A tryptophan on a loop of protein E6, from Deltapapillomavirus, marked the site studied here. Nearby lay a helix bearing leucine and tyrosine side chains, and arginines added positive charge. The starting design was a 72-residue minibinder. All structures and effects on binding were computed, not measured.

Target sequence: MCGECYAYLTCIWCKKGLDKVDAKRCHEKKIRIACRNGKHCAVCTSCLENGLYLERSLFPGRPIYPGDLYEPDPWVMFNDIRCMYCGGCLTRDEKERHRLFCEDFWIFRHQVRGRCYLCTRHGSRPPYKETPAAV

Starting binder sequence: DFDKFNIEQLEKLGEKLEEYMDDKSRKAYQKALKKAQGYELSLEEVFFMIKKSFPDLSTDQIIEVFKKFEKQ

Predicted complex (target, then binder):
């Protein structure tokens, strides 16, 4: 889908019209278009990030070992997973990174969340990364 | 659990918001309650309802209100 599909839509939460930047981001993130009172709506960047912040702050979440989503059934290969910080759909490589670096996926409110490459400021990946020499 | 909020829960949530109420926010929240009558609101709908009714509250302050509501 192109960003033009999101032009002229309003945000379902804040009711503001989507600008060019939000429309492009909705396209990139594959944001669902909902029908509300006969009008098509999406979610702007600010509201999406606020909603995800609420989710992380109010729900404890449950970690999922990355291997458990690949075996015995490769659920991860057939299901979209959104970043818990920005809401973007993870690429195949971003999903695989969780397995390769032993970074947990998380369940919040029955939804599997991961972390995209761009949201490094939100992610902490302690003990399974290669450790630099002690100073 | 924060899955859905009915009018009774929104009224109890208003009790946790009392310390932030002035005349404007009280009227705005009461107006929002009237619009919510007969419906169940999601967590996000309630968050944005509070943010609209109390424009000077930060996101973290609203989160603390939700946490106090949950503990009662």
């Amino acid at each position: 889908m192109c960003g033009e599909c999101y032009a002229y839509l309003t945000c379902i939460w804040c009711k503001k019209g989507l600008d060019k930047v939000d429309a492009k981001r909705c396209h990139e993130k594959k944001i669902r278009i909902a029908c509300r009172n006969g009008k098509h709506c999406a979610v702007c960047t600010s509201c999406l990030e606020n909603g995800l912040y609420l989710e992380r702050s109010l729900f404890p979440g449950r970690p999922i070992y990355p291997g458990d989503l690949y075996e015995p059934d490769p659920w991860v290969m057939f299901n979209d997973i959104r970043c818990m910080y920005c809401g973007g759909c993870l690429t195949r490589d971003e999903k695989e990174r969780h397995r390769l670096f032993c970074e947990d996926f998380w369940i919040f409110r029955h939804q599997v969340r991961g972390r995209c490459y761009l949201c490094t400021r939100h992610g902490s990946r302690p003990p399974y990364k290669e450790t630099p020499a002690a100073v | 659990d924060f899955d859905k909020f009915n009018i009774e829960q929104l009224e109890k949530l208003g009790e946790k918001l009392e310390e932030y109420m002035d005349d404007k926010s009280r009227k705005a929240y009461q107006k929002a309650l009237k619009k919510a009558q007969g419906y169940e609101l999601s967590l996000e709908e309630v968050f944005f309802m509070i943010k609209k009714s109390f424009p000077d509250l930060s996101t973290d302050q609203i989160i603390e209100v939700f946490k106090k509501f949950e503990k009662q």

Helix 3 of the binder met target W13, R36 and R109, while helices 3 and 4 together covered the target helix carrying Y53, L54 and L58. Each candidate was made from the best design so far, called the template.

## Candidate 1

S42F+E44L+T59H+D60Y altered a loop and both contacting helices. Binder S42 had no steady contact, E44 lay against target W13 and formed a salt bridge with R109, and T59 and D60 engaged target Y53. Once these changes were made, the predicted interaction was severely undermined. No reliable pose emerged, so loss of the salt bridge was only a possible cause.

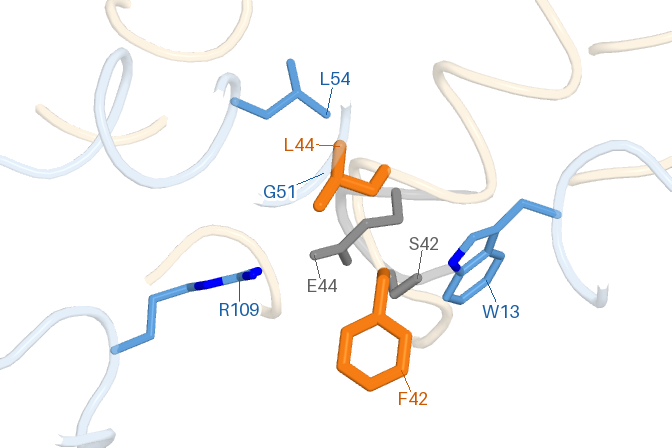
E44L and S42F overlaid on the template pose, with old side chains gray, new ones orange, and target W13, L54 and R109 blue. In every panel, a dashed line is a polar contact in that particular model; some don't hold up in repeat predictions, and the text doesn't count them.

## Candidate 2

E44W+F47L+I63H+F66I replaced the binder's partner for R109 and residues facing the target helix: F47 had touched L54, I63 had spanned Y53, L54 and S57, and F66 had met L58. The predicted outcome for engagement was a large loss. The binder could not be placed confidently; disruption of both charge pairing and hydrophobic packing was a plausible explanation.

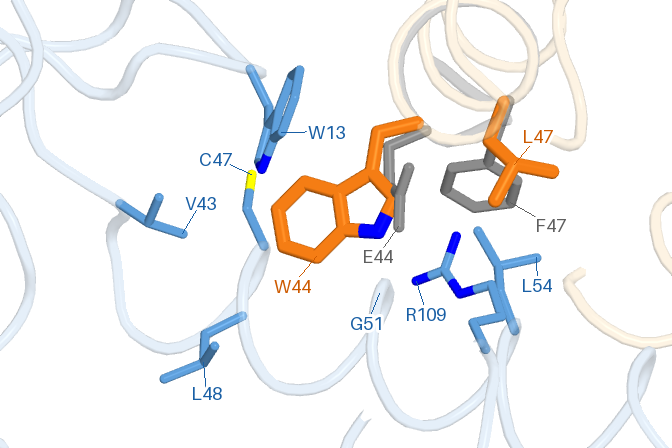
E44W and F47L overlaid on the template pose, near target W13, C47, L54 and R109.

## Candidate 3

E44S+F47M+D60P+F66Y changed the helix 3 residues contacting target W13, R109 and L54, and helix 4 residues contacting Y53 and L58. Predicted affinity was heavily compromised, and the binding geometry was uncertain. Serine cannot form a salt bridge and proline has no hydrogen-bonding side chain, but neither change could be blamed alone.

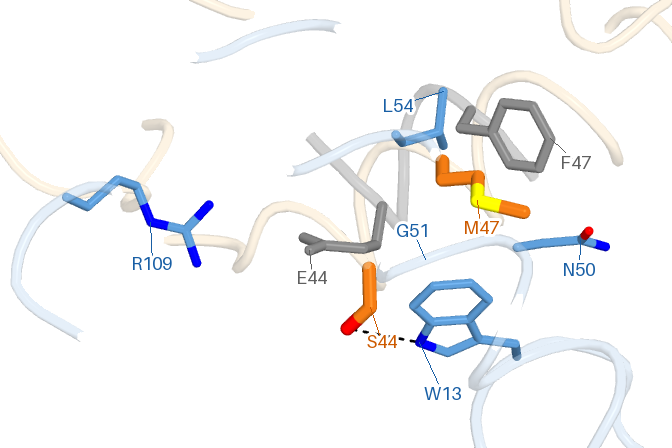
E44S and F47M beside target W13, N50, L54 and R109.

## Candidate 4

In F2H+K68E, the original loop residue F2 had rested on target L58 and F59, whereas K68 in helix 4 had no lasting contact. Modelled recognition was about equal to that of the template, which was retained. Binder H2 only grazed F59, suggesting that the phenylalanine's packing had contributed little.

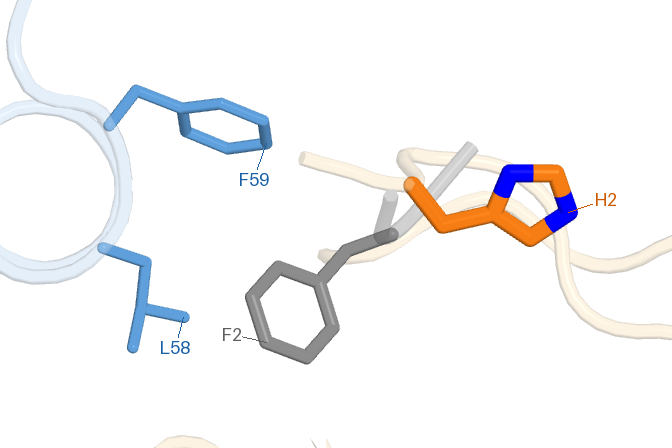
F2H beside target L58 and F59.

## Candidate 5

S42L+F48M+T59M+D60F changed the free loop serine, binder F48 against target W13 and C47, and the helix 4 pair beside target Y53. Predicted binding was roughly preserved, and the template stayed. Binder L42 reached R36, M48 met W13 and C14, and M59 met N50 and Y53, while F60 made no steady contact. New packing may have offset the lost hydrogen bond to Y53, or that bond may have mattered little.

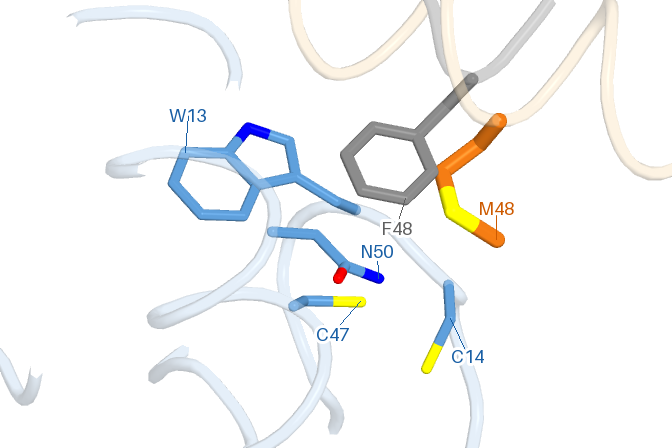
F48M among target W13, C14, C47 and N50.

## Candidate 6

F2I+E45K+D60W+F66Y replaced binder E45, which had formed a salt bridge with target R36, along with D60 at target Y53 and the phenylalanines against L58. Compared with the template, it produced far looser predicted binding. No dependable pose was found. Lysine could have repelled R36, although the accompanying changes might also have been responsible.

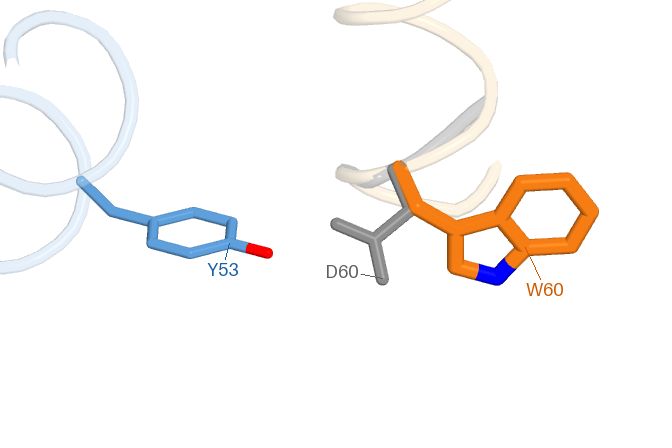
D60W overlaid on the template pose beside target Y53.

## Candidate 7

E45D+T59V shortened the helix 3 acid paired with target R36 and replaced the helix 4 threonine resting on Y53. With these changes, the predicted interaction was strengthened, and this candidate became the template. Both contacts persisted. Valine, with a methyl in place of the hydroxyl, may have suited the aromatic ring better, while aspartate may have held the salt bridge with less flexibility. Their contributions were not separated.

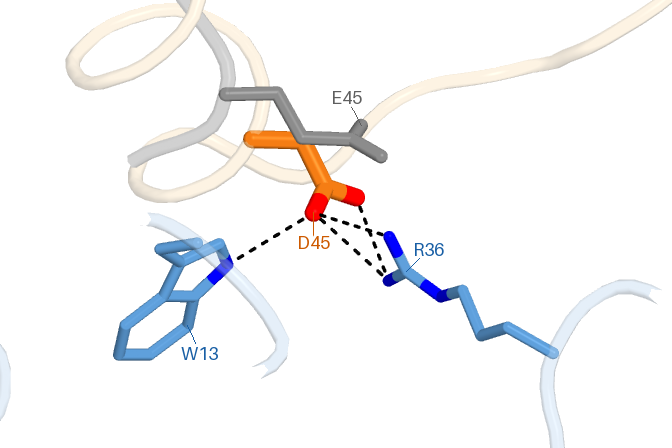
E45D beside target W13 and R36.

## Candidate 8

F2V+L43Y+E44V+F47L mainly altered helix 3. Binder F2 and L43 had shared target L58 and F59, L43 and F47 had shared L54, and E44 had engaged W13 and R109. The computed outcome was a loss of engagement. Binder Y43 met L58, F59 and R109, and L47 met W13 and L54, but the new valines made only glancing contact. The salt bridges to both R109 and R36 disappeared, which probably outweighed the new packing.

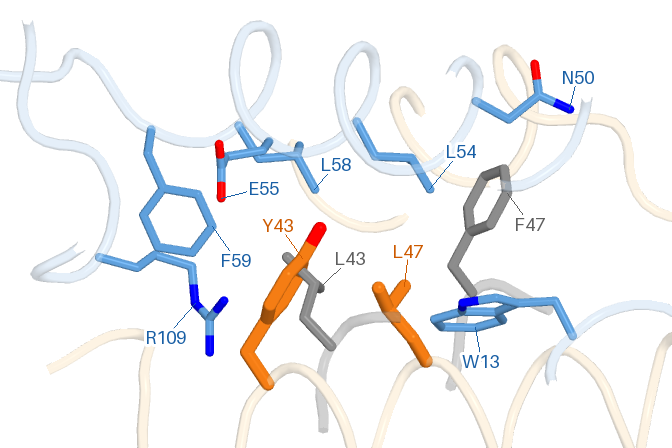
L43Y and F47L among target W13, L54, L58, F59 and R109.

## Candidate 9

F48Y+D60N added a hydroxyl to the binder ring lying against target W13 and C47, and neutralized the aspartate hydrogen-bonded to Y53. Predicted affinity was severely compromised. Both residues kept their partners, so the contacts did not explain the result. Since candidate 5 had tolerated an uncharged residue at position 60, the cost of burying the new hydroxyl was a tentative explanation.

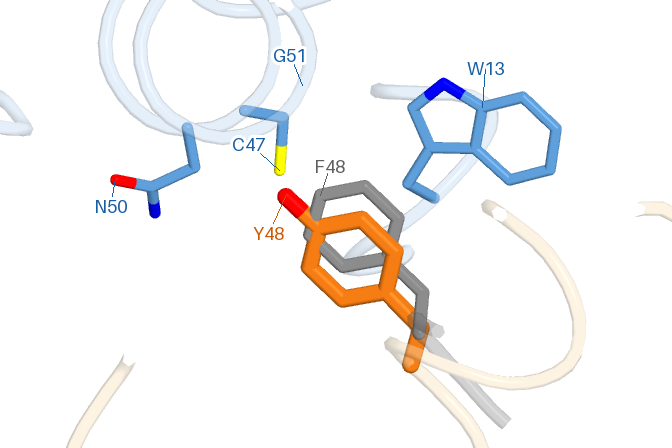
F48Y beside target W13, C47, N50 and G51.

## Candidate 10

L43F+E44Y+F47L+F66L exchanged binder residues covering target L54, L58 and F59, together with the glutamate at W13 and R109. Modelled recognition was far poorer than in the template, with no trustworthy pose. The changes kept a largely hydrophobic face, suggesting that side-chain shape, the missing charge or both also mattered.

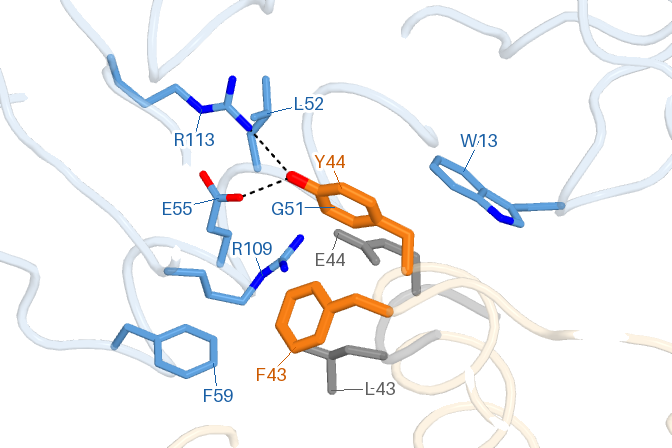
L43F and E44Y near target W13, E55, F59 and R109.

## Candidate 11

F2H+K31R changed the loop phenylalanine on target L58 and F59, and a helix 2 lysine without steady contact. Predicted binding was essentially preserved, and the changes were not adopted. Neither new residue engaged the target consistently, again implying that binder F2 was dispensable.

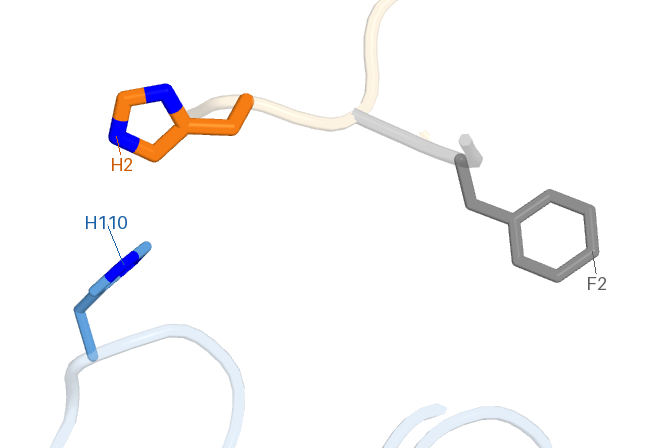
F2H near target H110, with the template binder overlaid on the new pose.

## Candidate 12

F2Y+D22N changed the same phenylalanine at target L58 and F59, plus a loop aspartate with no regular partner. It produced predicted binding about equivalent to that of the template, which was kept. Neither replacement held a contact, although binder F48 gained one with target N50. Position 2 appeared permissive.

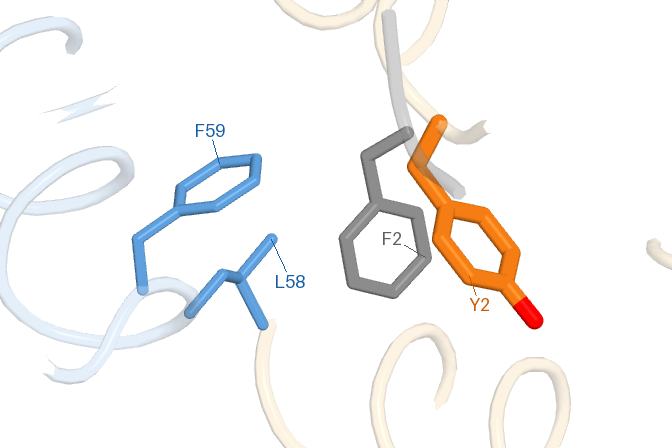
F2Y with target L58 and F59.

## Candidate 13

D3E+D22T+L43A+E70M combined loop and helix changes. Binder D3 had only brushed target R109, and E70 had brushed L58; D22 had no steady partner, while L43 had covered L54, L58 and F59. Once the changes were made, the predicted interaction was strengthened, and all were carried into the template.

Binder E3 now hydrogen-bonded to target H110, M70 lay against L58, A43 kept only F59, and T22 remained unengaged. Binder F2 and K67 lost their packing on the target. Methionine plausibly suited the leucine better than a charged glutamate had, and the longer acid at position 3 may have supplied useful reach, but no change was tested alone.

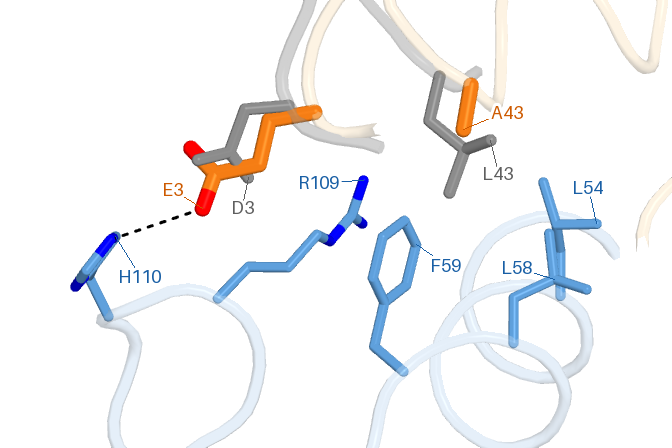
L43A and D3E among target L54, L58, F59, R109 and H110.

## Candidate 14

E44K+K51W+F66L+M70Q reversed the charge of binder E44, which had engaged target W13 and R109 but also sat near the like-charged E55. Binder K51 had grazed N50, F66 had covered L54 and L58, and M70 had met L58. The predicted outcome was a large loss of engagement, without a reliable pose. Any attraction to E55 may have been outweighed by repulsion from R109 or poorer packing around L58.

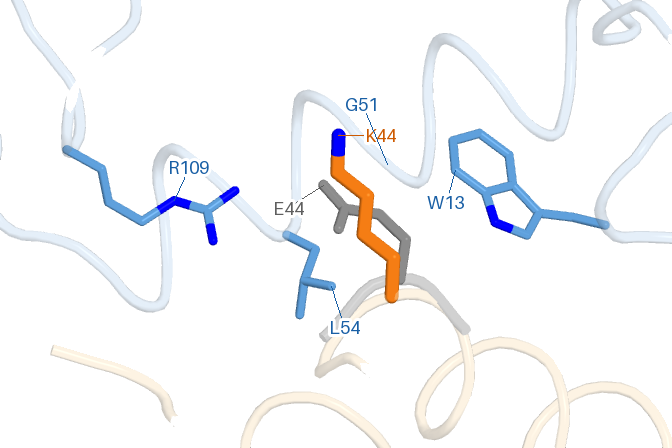
E44K beside target W13, L54 and R109.

## Candidate 15

E3M+D45Y+V59A+M70V replaced the binder's hydrogen-bond partner for target H110 and residues resting on Y53 and L58. In this template, binder D45 had both paired with R36 and hydrogen-bonded to W13. Computed affinity was greatly compromised. Binder M3 lay against F59, Y45 against W13 and A59 against Y53, while V70 lost steady contact. The new packing apparently could not replace the polar interactions and methionine's reach.

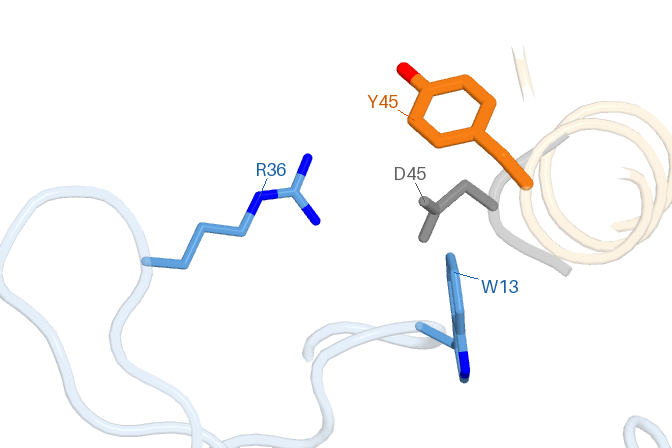
D45Y beside target W13 and R36.

## Candidate 16

D60E+F66V altered helix 4, where D60 had hydrogen-bonded to target Y53 and F66 had covered L54 and L58. Predicted recognition was poorer than in the template. Binder E60 scarcely reached Y53, and V66 retained only L58. Either loss could have contributed, although the tolerance of D60F in candidate 5 pointed toward the missing ring.

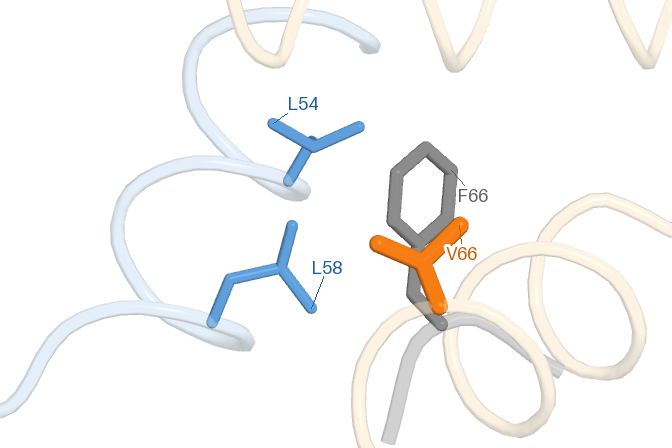
F66V beside target L54 and L58.

## The resulting design

Candidate 13 was the best design overall, with far better predicted binding than the start. It carried D3E+D22T+L43A+E45D+T59V+E70M.

Final binder sequence: DFEKFNIEQLEKLGEKLEEYMTDKSRKAYQKALKKAQGYELSAEDVFFMIKKSFPDLSVDQIIEVFKKFMKQ

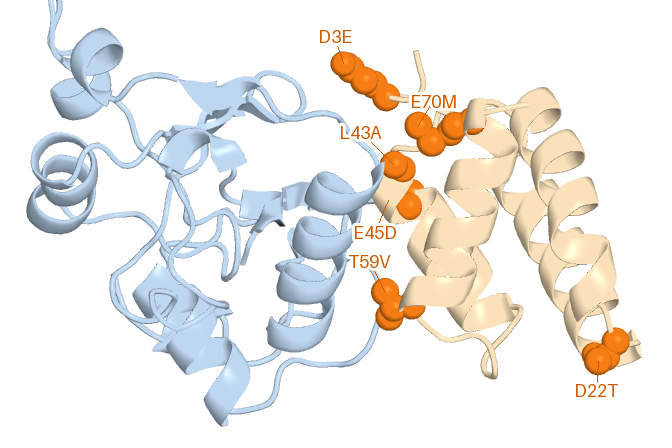
The final complex, with the target pale blue, the binder pale orange and side chains differing from the start as orange spheres.

The predictions favored a hydrophobic face supported by acidic residues, although grouped changes left each positional preference an inference. On binder helix 3, they favored E44 against target W13 and R109, D45 against W13 and R36, F47 on L54, and F48 on W13, C47 and N50. Alanine sufficed at position 43. On helix 4, nonpolar V59, I63, F66 and M70 covered target Y53, L54 and L58. Binder D60 and E3 added hydrogen bonds to Y53 and H110, whereas position 2 tolerated histidine or tyrosine.

The predictions argued against removing the acid at position 44 or 45, or replacing F47 or F66, since every candidate that did so fared worse. At position 48, methionine was tolerated in one combination while tyrosine accompanied a large predicted loss, so a side chain without a polar hydroxyl appeared the safer partner for the target's tryptophan.